Scientist: The target is a bacterial DUF2185 domain-containing protein, with this sequence: MKIIEENKNKSAITTKYVVNNNSIIVSVFYDEDGDWQFFGKEEVSEEDAIVVSIQEMIDIDKSLVNLPDLKEGESAYRKNKESIWLIRK

The starting nanobody, numbered sequentially along its chain, is: QVQLVESGGGVVQPGRSLRLSCAASGFSGRVYAKGWYRQAPGKQRELVASILKLGGLINYADSVKGRFTISRDNSKNTMYLQMNSLKPEDTAVYYCATSSSTTLTLGTVDHWGQGTQVTVSS

Folding the sequences together gives this model.
């Protein structure tokens, strides 16, 4: 699944660090249920979760449109905003 | 209508194992948290284990860490609890639970199963 082909109104999960603190998104999951999750470098606890739309995530970081095609259960990562995305397992 | 159906409970001797299953159906909204609670006679329900959608985080009660394992099979819409090294203190009714909130607490659970009895006795 490429994020540009996804329903823009679909719910996704991110963290308060990404939304409120401009944390750079460095890890993206297309999870086992076919849902998207977006993380900065911070360790995540359950209280940090924020539900957003795919459109809201793209508005926060337009470089997300460069994400590779991910299968359910796959993730992509990068070192910083200028780095290419690499697929992990 | 949402249904959660537990199975796999029973009577076993201390040190034995059981595997609980929770089959889910009828969901139209997002489930962001799911897990197992248990209730012993005269006690409040307590969290045993949970899986959060958020990063797939898994939590365990201290009393079950290293003995119990929560898992899921997305192809069967089923959650499991593998219970090893069972103790008399594990005797309880076990409930599966789901939440549309990002956390699984007694205040955030949207749906409960009917429960399955686990009895550990000599």
């Amino acid at each position: 699944m490429k994020i540009i082909e996804e329903n823009k109104n679909k719910s996704a999960i991110t963290t308060k660090y990404v939304v409120n603190n401009n944390s750079i998104i460095v890890s993206v999951f297309y999870d086992e249920d076919g849902d998207w999750q977006f993380f900065g470098k911070e360790e995540v606890s359950e209280e940090d979760a924020i539900v957003v739309s795919i459109q809201e995530m793209i508005d926060i970081d337009k470089s997300l449109v460069n994400l590779p095609d991910l299968k359910e259960g796959e993730s992509a990562y990068r070192k910083n905003k200028e780095s290419i995305w690499l697929i992990r397992k | 209508q949402v249904q959660l159906v537990e199975s796999g409970g029973g009577v076993v001797q201390p040190g034995r194992s059981l595997r609980l299953s929770c089959a889910a159906s009828g969901f139209s909204g997002r489930v962001y948290a799911k897990g197992w609670y248990r209730q012993a006679p005269g006690k409040q329900r307590e969290l045993v284990a949970s899986i959060l959608k958020l990063g797939g985080l898994i939590n365990y009660a201290d009393s079950v860490k290293g003995r119990f394992t929560i898992s899921r099979d997305n192809s069967k819409n089923t959650m499991y609890l593998q219970m090893n090294s069972l103790k008399p203190e594990d005797t309880a009714v076990y409930y599966c639970a789901t939440s549309s909130s990002t956390t699984l607490t007694l205040g955030t659970v949207d749906h409960w199963g009917q429960g399955t009895q686990v009895t550990v006795s000599s």

Every structure and outcome here comes from computed predictions of the interface, not from measurement.

What happens with Y32F in the binder's CDR1 and T102V in its CDR3?

Colleague: The predicted effect is negative, so the starting design remains the baseline. Y32 rests against target I13 and V51, and T102 against target A49. Both substitutions remove a hydroxyl, but the variant has no reliable pose to show which matters.

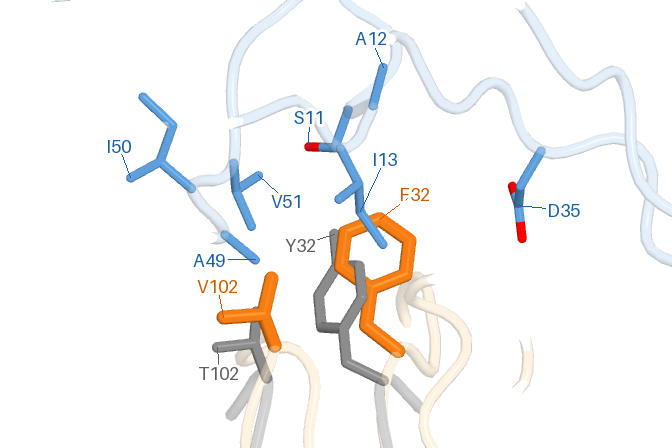
Y32F and T102V near target I13, A49 and V51, with old side chains gray, new ones orange and target residues blue. Each close-up shows one of several predicted models, with close polar atoms joined by dashes; a bond that most other predictions lack is treated as absent in the text.

Scientist: What about R30K in CDR1 with T102P?

Colleague: That is predicted to be damaging and is dropped. R30 forms a salt bridge with target D35, though it also lies near the positive target K10. Lysine keeps the charge with less reach, and proline restricts the backbone. Either could contribute, but the new contacts are uncertain.

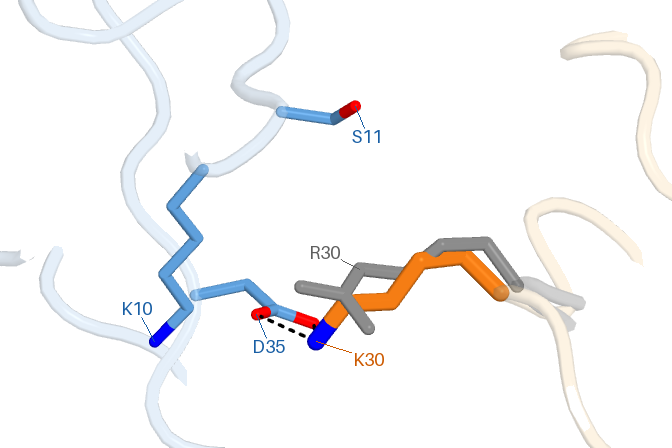
R30K beside target K10, S11 and D35.

Scientist: And L54V, in CDR2?

Colleague: It brings a predicted gain and becomes the baseline. Valine keeps leucine's contacts with target F39, E46 and A49, and trades V44 for I13. Binder L57 now reaches target V44, and binder T102 hydrogen-bonds to the backbone of target E46, while binder N59 loses its bond to that glutamate. The shorter side chain may let the loops settle better.

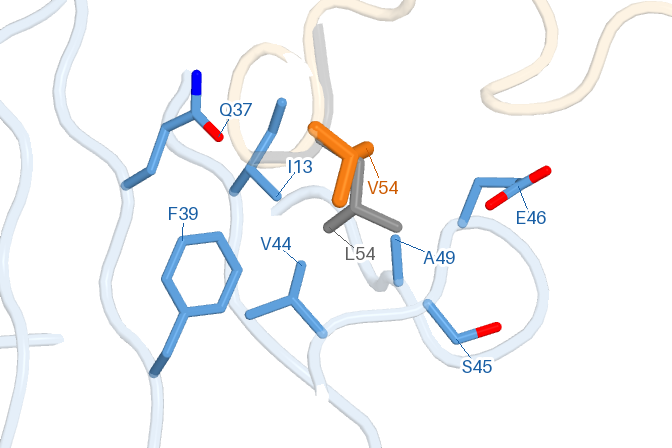
L54V among target I13, F39, V44, E46 and A49.

Scientist: How does V54H compare?

Colleague: It is expected to be a much weaker binder, so valine stays. The variant cannot be placed reliably, but a bigger, more polar ring plausibly fits poorly where valine meets the hydrophobic target I13, F39 and A49.

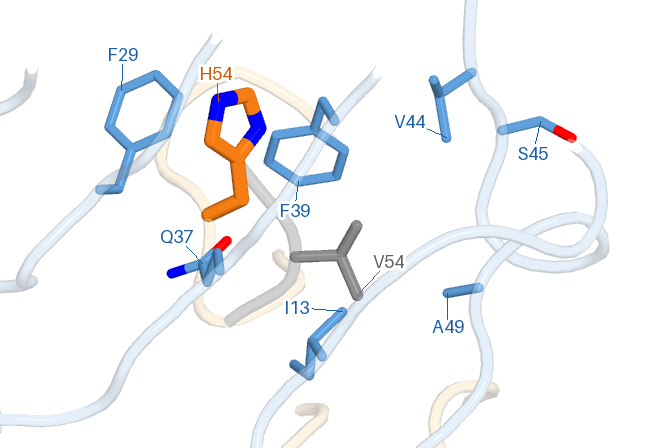
V54H with target I13, F39, V44 and A49.

Scientist: Suppose we combine Y32K with T103I in CDR3.

Colleague: The predicted loss is large, and neither is kept. Lysine puts a charge where the ring covers target I13 and V51, while isoleucine removes a hydroxyl beside target E46 and E47. Both could be mismatches, though no dependable pose confirms that.

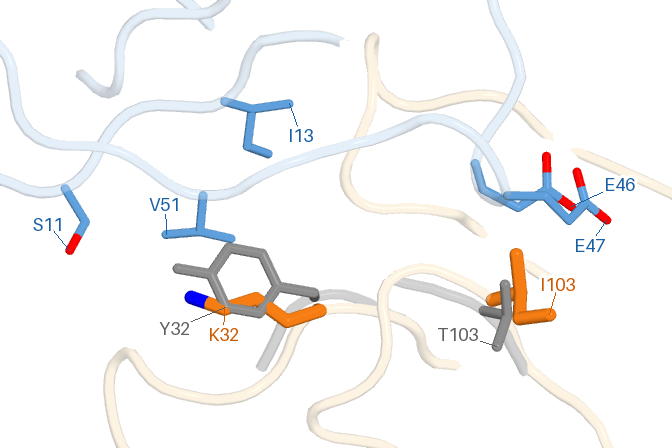
Y32K and T103I overlaid on the earlier pose, near target I13, V51, E46 and E47.

Scientist: What about K53S in CDR2 together with T103F?

Colleague: The pair is predicted to be severely damaging, and the baseline holds. K53 forms salt bridges with target D31, D33 and D35, which serine cannot do. Phenylalanine also adds bulk beside target E46 and E47. With the binding mode unresolved, their effects cannot be separated.

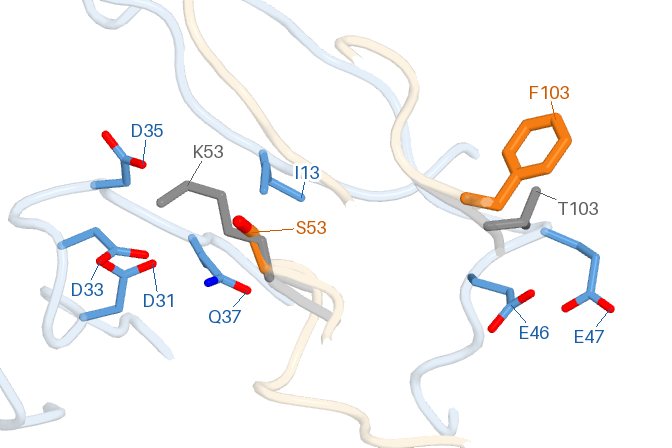
K53S and T103F with target D31, D33, D35, E46 and E47.

Scientist: How do R30S and the CDR2 substitution G56N fare?

Colleague: Together they are predicted to be advantageous, and both enter the baseline. S30 hydrogen-bonds to target D35 in place of the salt bridge, while position 56 makes no lasting target contact before or after. Binder Y32 gains packing and hydrogen bonds with target S11. Meanwhile, binder K53 and G55 lose backbone bonds to target Q37, and V54 leaves target F39. A smaller residue 30 may let CDR1 sit closer, but neither substitution can take the credit alone.

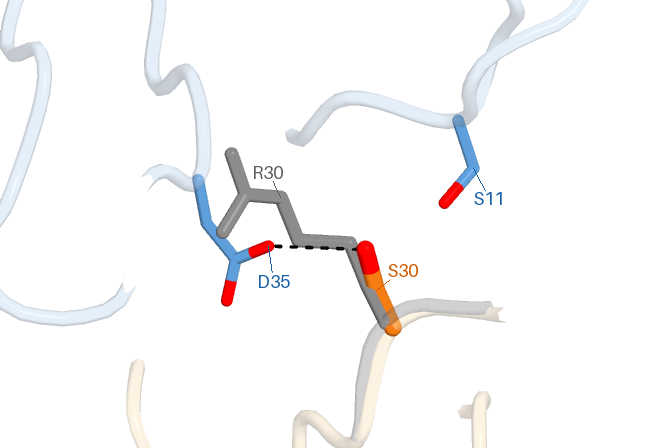
R30S near target S11 and D35, with the old binder overlaid on the new pose.

Scientist: What does L57R do in CDR2?

Colleague: This variant is expected to be a stronger binder and takes over as the baseline. Leucine only grazes target E46, whereas arginine forms a salt bridge with it. That charge pairing probably outweighs the loss of binder Y32's packing against target S11.

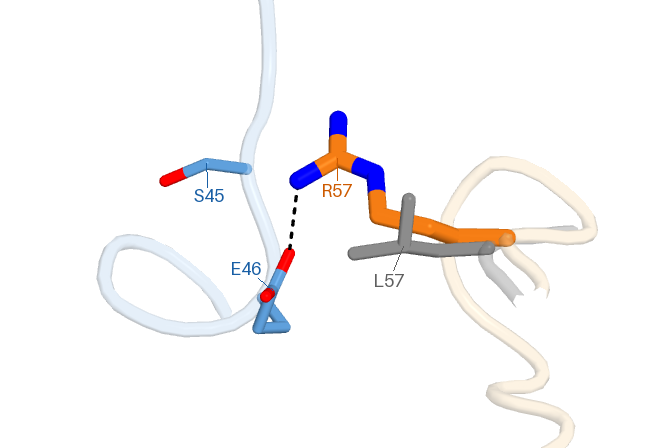
L57R beside target S45 and E46.

Scientist: And if V54L and R57L restore both leucines?

Colleague: The predicted effect is strongly negative, so valine and arginine remain. L54 touches target F39, V44 and A49 but leaves I13, and L57 meets target E46 without a salt bridge. Binder N59 regains its bond to E46, but T102 and T103 lose their contacts there. Each reversal undoes an earlier gain, so both probably contribute.

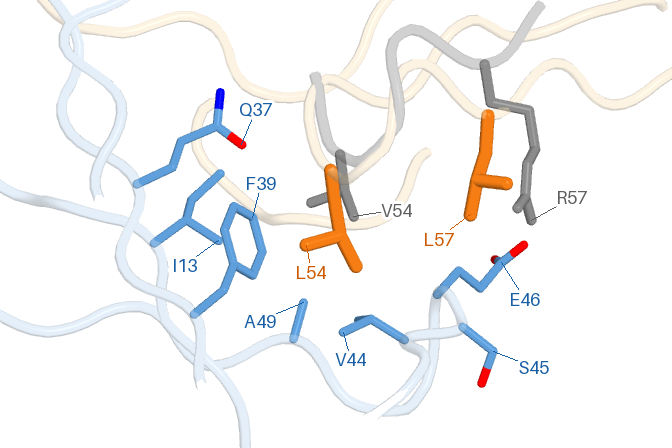
V54L and R57L with target I13, F39, V44, E46 and A49.

Scientist: What about K53N by itself?

Colleague: That gives a large predicted loss, and lysine is retained. Asparagine hydrogen-bonds to target D31 and D33, and its backbone to target Q37. However, it gives up the salt bridges to the aspartate cluster and lysine's packing, including against target I13. Neutral hydrogen bonds seem a poor replacement for a long, positive side chain here.

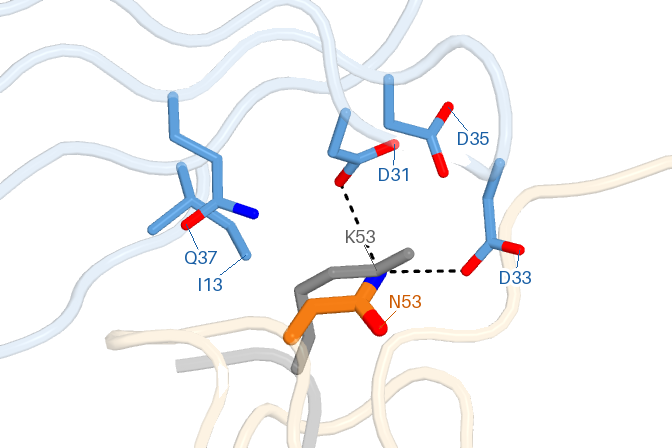
K53N among target I13, D31, D33, D35 and Q37.

Scientist: How does V54W turn out?

Colleague: It is predicted to be highly damaging and is set aside. Valine sits against target I13 and E46, where tryptophan is probably too bulky, although there is no trustworthy pose to show a clash.

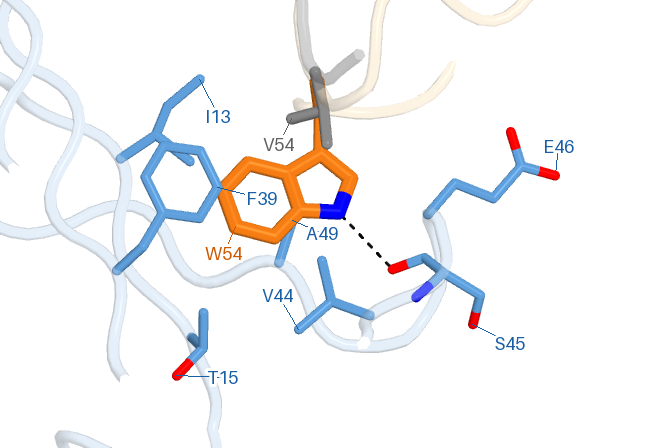
V54W near target I13, F39, V44 and E46.

Scientist: And T102N?

Colleague: A much weaker binder is expected, so threonine stays. T102 touches target I13 and A49 and bonds to the E46 backbone. Asparagine engages only E46, and the pose shifts. Binder K53 and G55 regain backbone bonds to target Q37, but S30 and Y32 lose their bonds to target D35 and S11, respectively. Threonine's compact, branched shape may help position the whole interface.

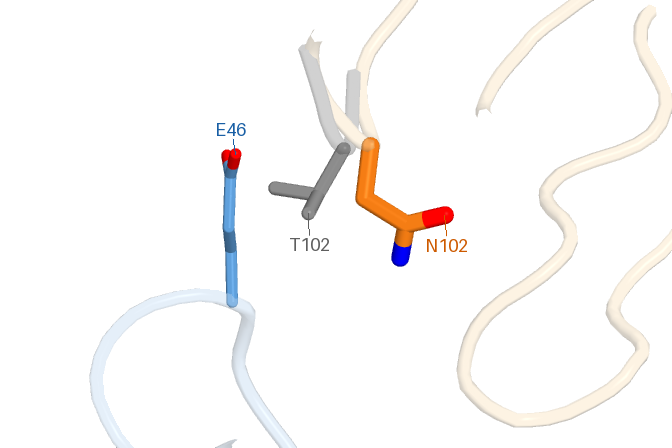
T102N beside target E46, with the old binder overlaid on the new pose.

Scientist: What does Y32F do on its own?

Colleague: It is predicted to be tolerated, with essentially no change, and the baseline keeps tyrosine. Phenylalanine loses the hydrogen bonds to target S11 and A12, yet lies against both and still covers target I13, D35 and V51. The hydroxyl appears dispensable in this setting.

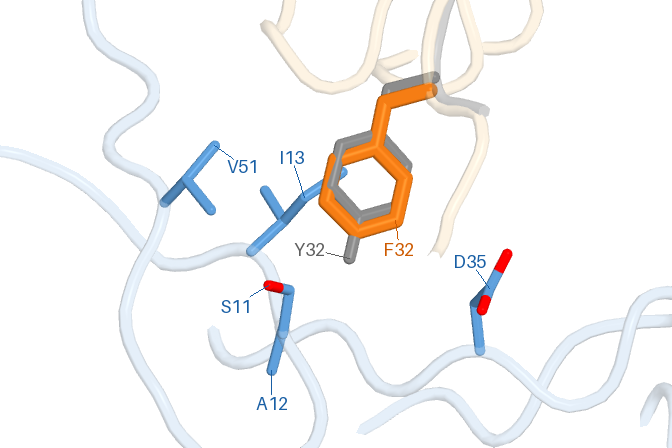
Y32F with target S11, A12, I13, D35 and V51.

Scientist: And Y32N?

Colleague: Here the predicted effect is sharply negative, and the variant is dropped. Of tyrosine's contacts, asparagine retains only the one with target I13. Set beside phenylalanine, this suggests that the ring's broad packing surface is what counts.

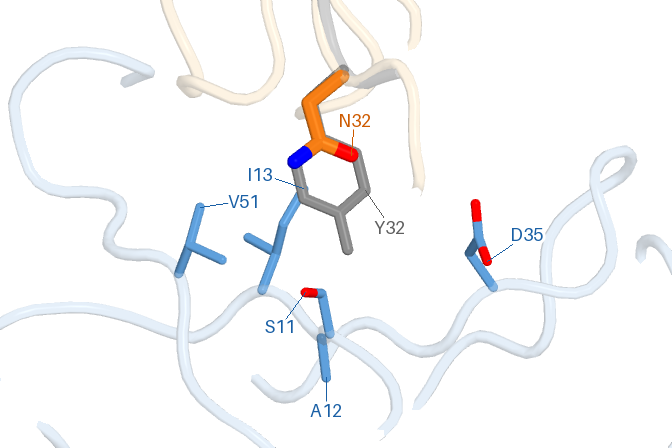
Y32N with target S11, A12, I13, D35 and V51.

Scientist: What happens with T103D?

Colleague: There is a large predicted loss, leaving the baseline unchanged. Threonine rests against target E46, and aspartate puts a negative charge next to that glutamate, so repulsion is the likely cause. Binder T102 also loses touch with target I13.

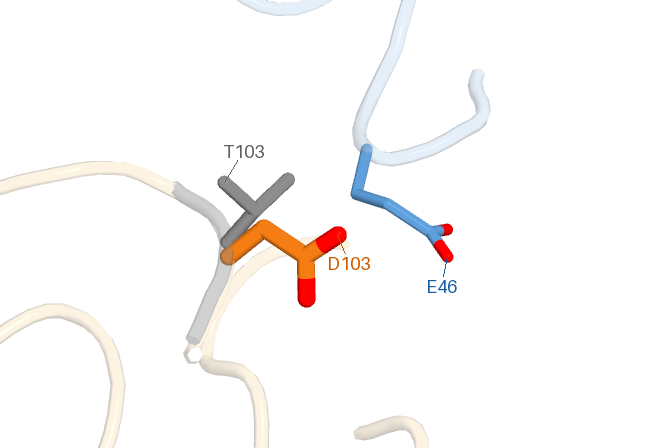
T103D beside target E46.

Scientist: What about K53G with V54E?

Colleague: This is expected to be a far weaker binder and is not adopted. Glycine removes the side chain that bridges target D31, D33 and D35, while glutamate adds an acid where valine meets target I13 and E46. Both look unfavorable, but the pose is too uncertain to apportion the loss.

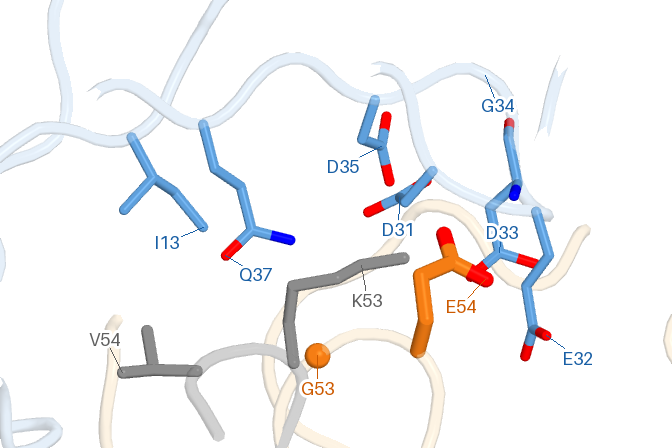
K53G and V54E overlaid on the earlier pose, near target I13, D31, D33 and D35.

Scientist: Which design comes out best overall?

Colleague: The one carrying R30S, L54V, G56N and L57R. It is expected to be a much stronger binder than the start, and its interface is modelled with confidence. Its sequence is: QVQLVESGGGVVQPGRSLRLSCAASGFSGSVYAKGWYRQAPGKQRELVASILKVGNRINYADSVKGRFTISRDNSKNTMYLQMNSLKPEDTAVYYCATSSSTTLTLGTVDHWGQGTQVTVSS

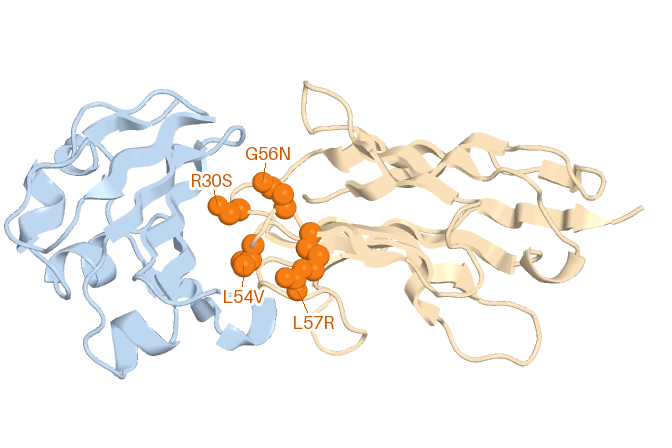
The whole final complex, with the target pale blue, the binder pale orange and side chains that differ from the start as orange spheres.

Scientist: So what does this target want from a binder?

Colleague: The predictions favor positive side chains facing its acidic sites: lysine at binder position 53 for target D31, D33 and D35, and arginine at 57 for target E46. Around target I13, they favor well-fitted packing from an aromatic ring at binder position 32, a compact valine at 54 and threonine at 102. Serine at 30 and asparagine at 56 are supported only as a pair.

They argue against removing the binder's positive charge at 53, replacing the ring at 32 with a small polar residue, or putting asparagine at 102. They also disfavor larger side chains at 54, especially rings, and an acid at 103 beside target E46.